# Designing a minibinder against a nuclear transport factor 2 family protein

A tryptophan, with its broad ring and hydrogen-bonding nitrogen, marks the site on this target, a nuclear transport factor 2 family protein from Microbacteriaceae. Every structure and binding outcome here is computed, and none is measured.

Target sequence: MPARAAAPDGYRGALDAYIAGTNTHDFDHVRPLLHPDVVFRFSDTDCTTLLAAQHYFENTWSVVQDEHYEAVDVAWRVPTPTTAIASYTYRWAGVIDGERRSGSGRATNVFVTGTDGRWVLAHEHLSPAP

Starting binder, 91 residues: MNWDQVVFALLGLFGVQIRHMDPEQAKELARERSRKLSAEELRRLVRADRERARQIVEAGERVAREEAGELSPEDLAFLREIVRRVREALA

Each step mutates the baseline, the best binder so far, and is compared with it. Mutations are always in the binder.

## Step 1

What happens with glycine in place of Gln17 and alanine in place of Met21?

Result: Predicted binding is much weaker. Loop residue Gln17 hydrogen-bonds to target His55 and rests against Tyr56 and Asn59; glycine keeps only the backbone bond to Asn59. Position 21 makes little contact either way, so the missing glutamine side chain is the likelier cause.

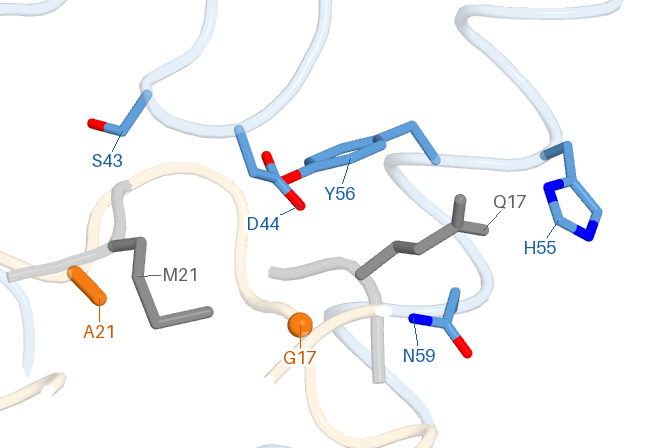
Gly17 and Ala21 with target Ser43, His55, Tyr56 and Asn59 (old side chains gray, new orange, target blue). Here and below, any dashes link polar atoms that lie close in one sampled model; the description keeps to bonds found in a majority of the models.

## Step 2

How do tyrosine in place of Gln17 and glycine in place of His20 fare?

Result: The pair comes out ahead in the prediction and becomes the baseline. Tyr17 lies against target Tyr56 and Asn59 and adds backbone bonding to Thr60. Gly20 gives up histidine's packing and its bond to target Glu67, but its backbone bonds to Tyr90 and Trp92. Binder Arg19 gains a hydrogen bond to target Thr22. The loop may seat better, though neither mutation is tested alone.

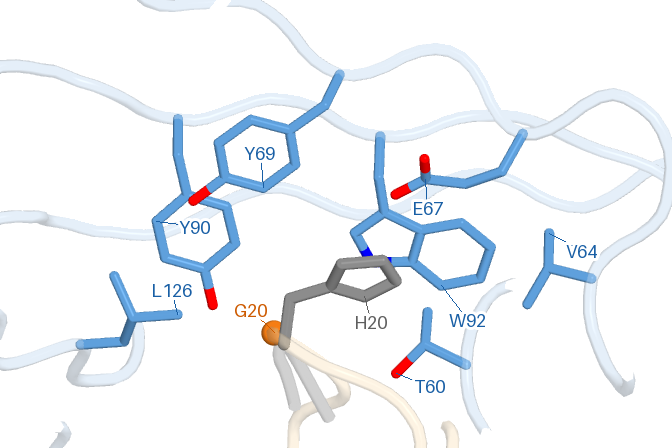
Gly20 with target Glu67, Tyr90 and Trp92.

## Step 3

What about threonine in place of Gly15, lysine in place of Tyr17, phenylalanine in place of Arg19 and threonine in place of Leu29?

Result: This is a far poorer predicted binder, with no reliable placement. In the baseline, Arg19 nestles among target Phe42, Phe57, Tyr69 and Leu126 and forms a salt bridge with Glu67. Phenylalanine cannot supply that charge, one plausible cause among several.

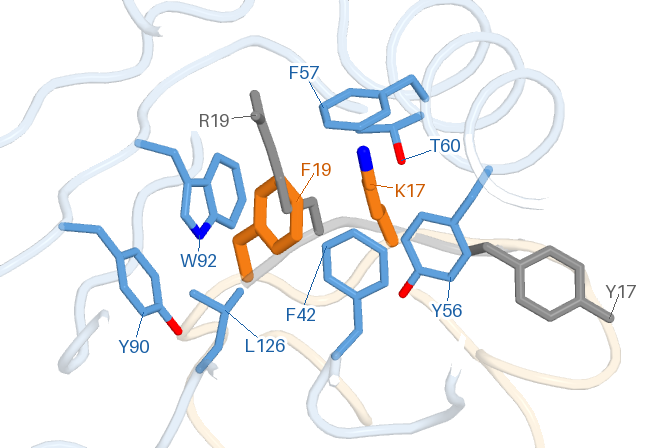
Phe19 and Lys17 with target Phe42, Tyr56 and Phe57.

## Step 4

What follows from valine in place of Phe8, phenylalanine in place of Gly20, aspartate in place of Met21 and methionine in place of Gln25?

Result: The variant falls far behind in the prediction. Phe20 gains aromatic neighbours, including target Tyr90 and Trp92, but loses glycine's backbone bonds. Val8 scarcely reaches target Asp44, and Met25 drops the bond to Ser102's backbone. Added packing apparently cannot offset the losses.

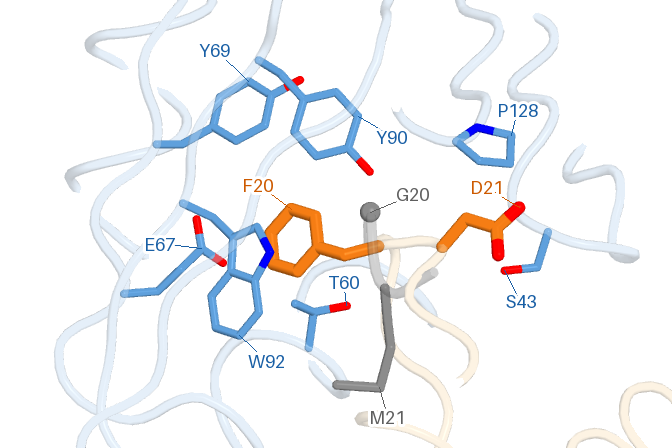
Phe20 and Asp21 with target Tyr90, Trp92 and Pro128.

## Step 5

What if the loop has isoleucine in place of Val16, arginine in place of Tyr17, proline in place of Ile18 and alanine in place of Met21?

Result: Predicted binding weakens sharply, and the binder's position is uncertain. Baseline Ile18 touches target Val63 and Val64 and bonds to Tyr56 through its backbone. Proline, rigid and lacking an amide hydrogen, may disrupt this arrangement.

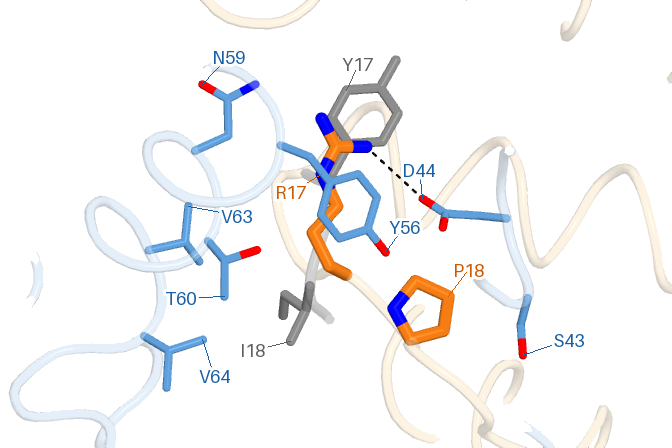
Arg17 and Pro18 with target Tyr56, Val63 and Val64.

## Step 6

How does the second helix take glycine in place of Leu29 and glutamine in place of Glu32?

Result: The design is expected to be a much weaker binder, and no dependable complex emerges. Neutral glutamine cannot keep Glu32's salt bridge to target Arg101. Leu29 only grazes the target, but glycine could destabilize the helix.

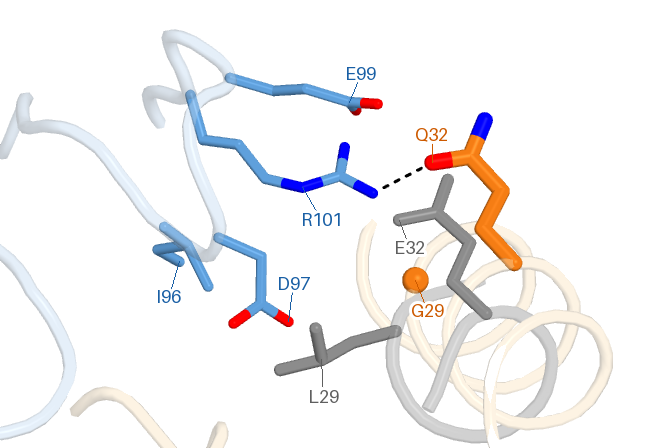
Gln32 and Gly29 with target Ile96, Glu99 and Arg101.

## Step 7

What comes of glutamine in place of Gly12, leucine in place of Met21, histidine in place of Leu45 and lysine in place of Arg87?

Result: Predicted binding is stronger, and all four mutations carry forward. Gln12 reaches from the first helix to bond with target Asp44's backbone, and binder Glu28 gains a salt bridge to target Arg101. These polar links may explain the gain, since Leu21 only brushes the target and positions 45 and 87 make no lasting contact.

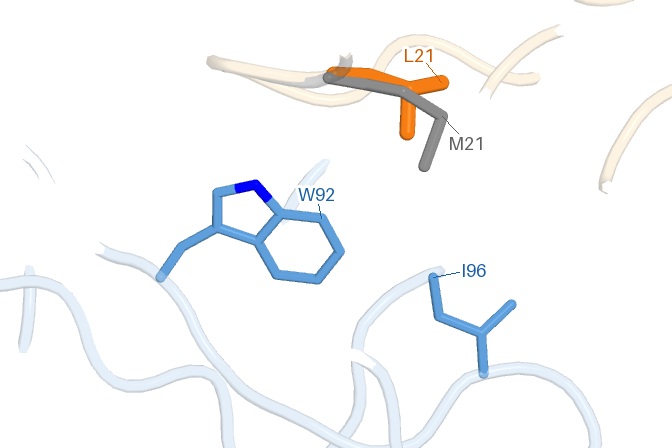
Leu21 with target Trp92 and Ile96.

## Step 8

And glutamine in place of Tyr17 with alanine in place of Leu21?

Result: The pair is predicted to bind more weakly. Gln17 keeps tyrosine's contacts, and Ala21 gains a backbone bond to target Ser43, so the contacts do not explain the decline.

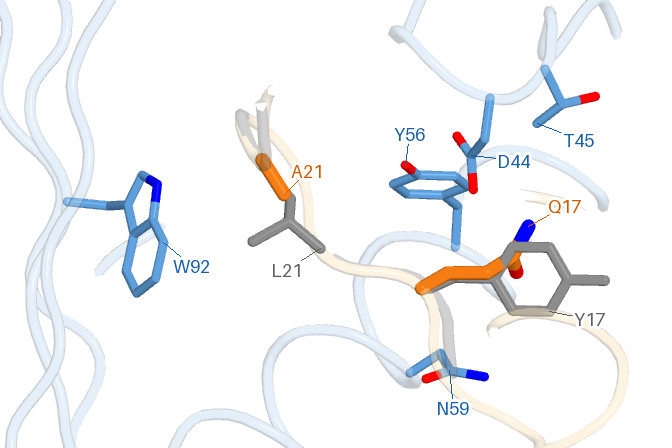
Gln17 and Ala21 with target Tyr56, Asn59 and Trp92.

## Step 9

What about tyrosine in place of Gln12, methionine in place of Gly20, threonine in place of Leu21 and tyrosine in place of Glu32?

Result: The variant comes out far behind in the prediction, without a trustworthy binding position. Methionine may crowd the backbone's approach to target Tyr90 and Trp92, while Tyr32 removes the charge that pairs with target Arg101.

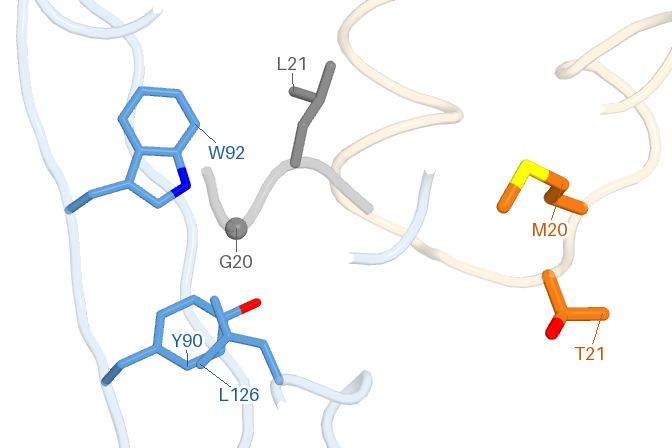
Met20 and Thr21, laid onto the earlier pose, with target Tyr90 and Trp92.

## Step 10

How do tyrosine in place of Arg19, tryptophan in place of Gly20, methionine in place of Leu21 and leucine in place of Arg33 fare?

Result: Predicted binding is far weaker, and placement is unreliable. Both arginines form salt bridges in the baseline, to target Glu67 and Asp97 respectively. Losing these charges while enlarging the loop probably spoils the fit.

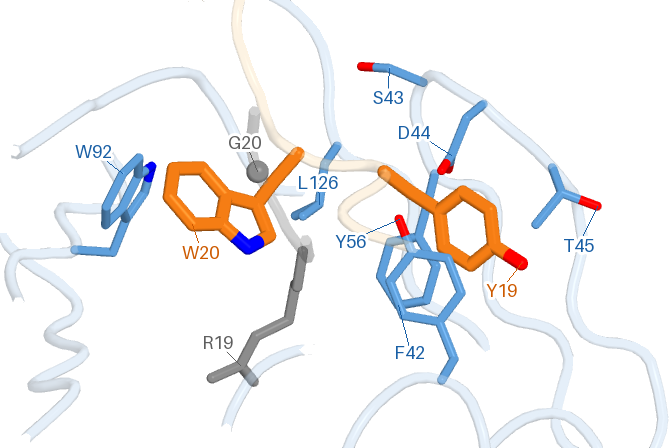
Tyr19 and Trp20, laid onto the earlier pose, with target Phe42, Tyr56 and Trp92.

## Step 11

What happens with alanine in place of Tyr17 and aspartate in place of Ile18?

Result: This is a much poorer predicted binder, with no settled pose. Alanine removes the ring that lies on target Tyr56, and aspartate's charge probably suits the nonpolar Val63 and Val64 badly.

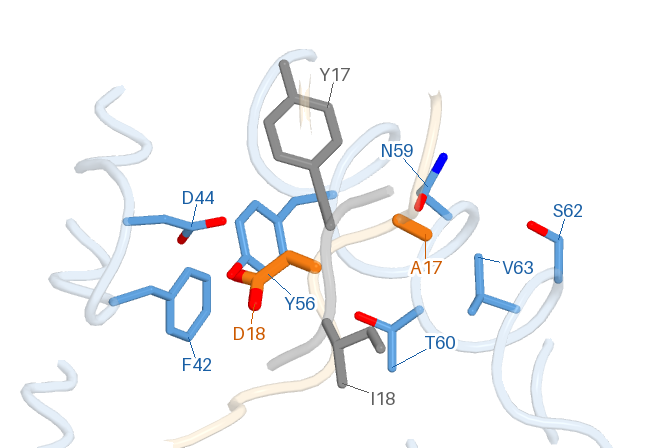
Ala17 and Asp18, laid onto the earlier pose, with target Tyr56 and Val63.

## Step 12

What follows from tyrosine in place of Phe8, proline in place of Val16, alanine in place of Asp22 and methionine in place of Leu71?

Result: The design is predicted to bind far more weakly and cannot be placed reliably. In the baseline, Phe8 rests on target Ser43 and Asp44, and Val16 on Val63; the other positions lack steady contact. Proline may distort the loop, but its effect is not isolated.

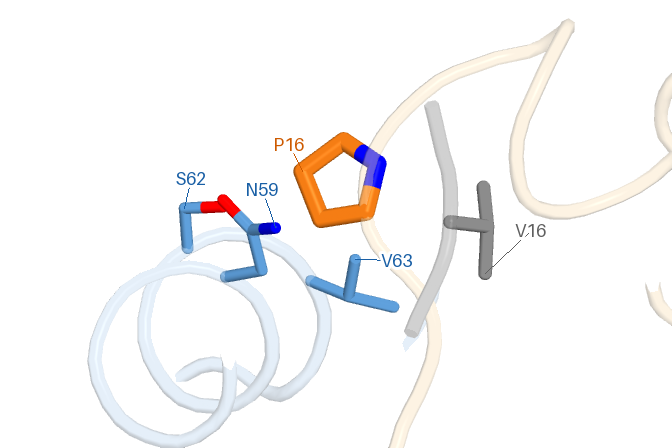
Pro16 with target Asn59, Ser62 and Val63.

## Step 13

What about histidine in place of Gln12, glutamate in place of Arg19, phenylalanine in place of Leu21 and proline in place of Glu28?

Result: Predicted binding is much weaker. The binder shifts: Glu19 bonds to target Ser43, Phe21 meets Trp92, and Phe8 loses its packing. The reversed charge at 19 plausibly pushes the loop away from target Glu67. Pro28 also forfeits the bridge to target Arg101.

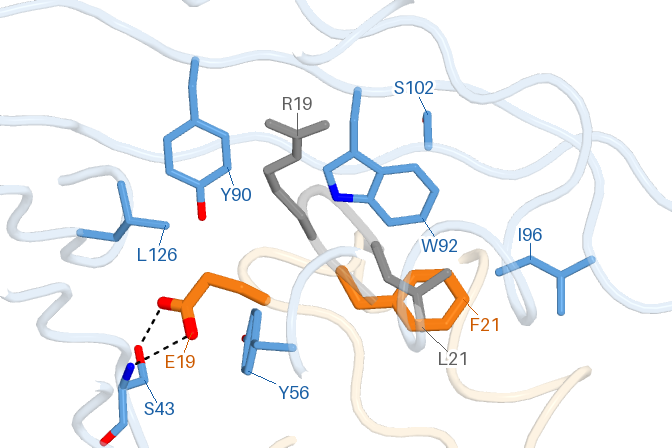
Glu19 and Phe21 with target Ser43, Trp92 and Ile96, the old binder laid onto the new pose.

## Step 14

What comes of tyrosine in place of Gln12, leucine in place of Val16, tryptophan in place of Arg19 and methionine in place of Leu21?

Result: The variant lands well behind in the prediction, with no credible pose. Like the other aromatics tried at 19, tryptophan cannot form arginine's bridge to target Glu67, though the accompanying mutations may contribute.

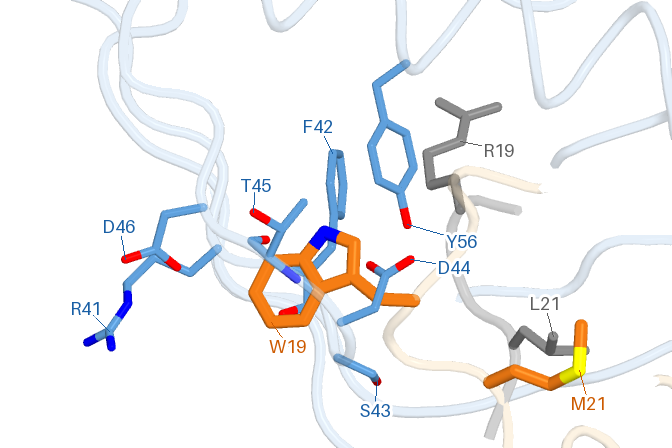
Trp19 and Met21, laid onto the earlier pose, with target Phe42, Ser43 and Tyr56.

## Step 15

How do alanine in place of Val7, asparagine in place of Gln12, leucine in place of Gln55 and glycine in place of Ala68 fare?

Result: The design is expected to be a stronger binder and becomes the baseline. The shorter Asn12 bonds to target Asp44's side chain rather than its backbone. It is the only mutated residue in steady contact, although the others could help indirectly.

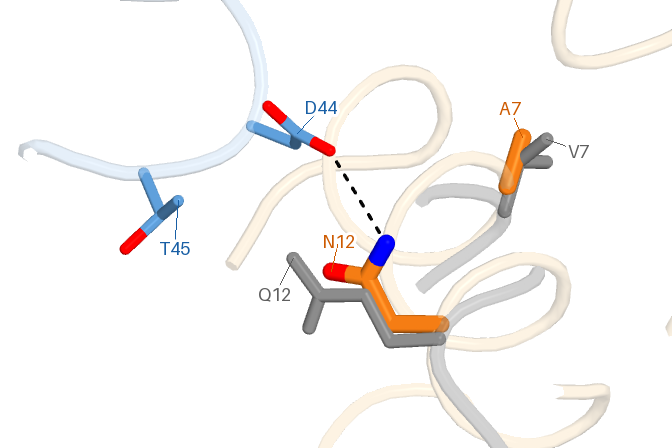
Asn12 and Ala7 with target Asp44 and Thr45.

## Step 16

What happens with glutamine in place of Asn12 and isoleucine in place of Arg33?

Result: Predicted binding is far weaker. Gln12 returns to target Asp44's backbone, and Ile33 loses the salt bridge to Asp97. Because glutamine served in an earlier baseline, the lost bridge is the likelier main cause.

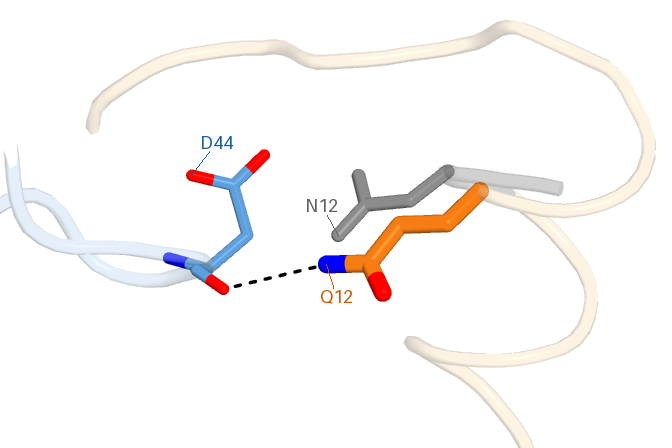
Gln12 with target Asp44.

## What the target wants

The best design comes from step 15 and includes the mutations of steps 2 and 7. It is a far better predicted binder than the start, with a confidently modelled interface.

Final binder: MNWDQVAFALLNLFGVYIRGLDPEQAKELARERSRKLSAEELRRHVRADRERARLIVEAGERVAREEGGELSPEDLAFLREIVRRVKEALA

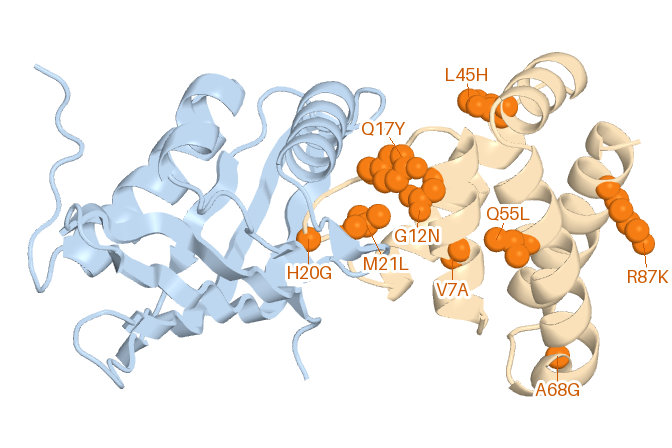
The final complex, target pale blue and binder pale orange, with changed side chains as orange spheres.

Because mutations come in groups, single-position preferences are inferences. The predictions favor an interface carried by binder loop 15–21. Arg19 is central, running among the target's aromatic rings to pair with Glu67. Around it, they favor nonpolar Val16 and Ile18 against target Val63, tyrosine at 17 against Tyr56 and Asn59, and glycine at 20 for backbone bonds to Tyr90 and Trp92.

On the binder's helices, they favor Phe8 and a small polar Asn12 beside target Asp44, Gln25 bonding to target Ser102's backbone, and the complementary charges of Glu32 and Arg33 facing target Arg101 and Asp97. They argue against replacing Arg19, adding bulk at 20, shrinking 17 to glycine or alanine, putting proline at 16 or 18 or an acid at 18, and neutralizing 32 or 33.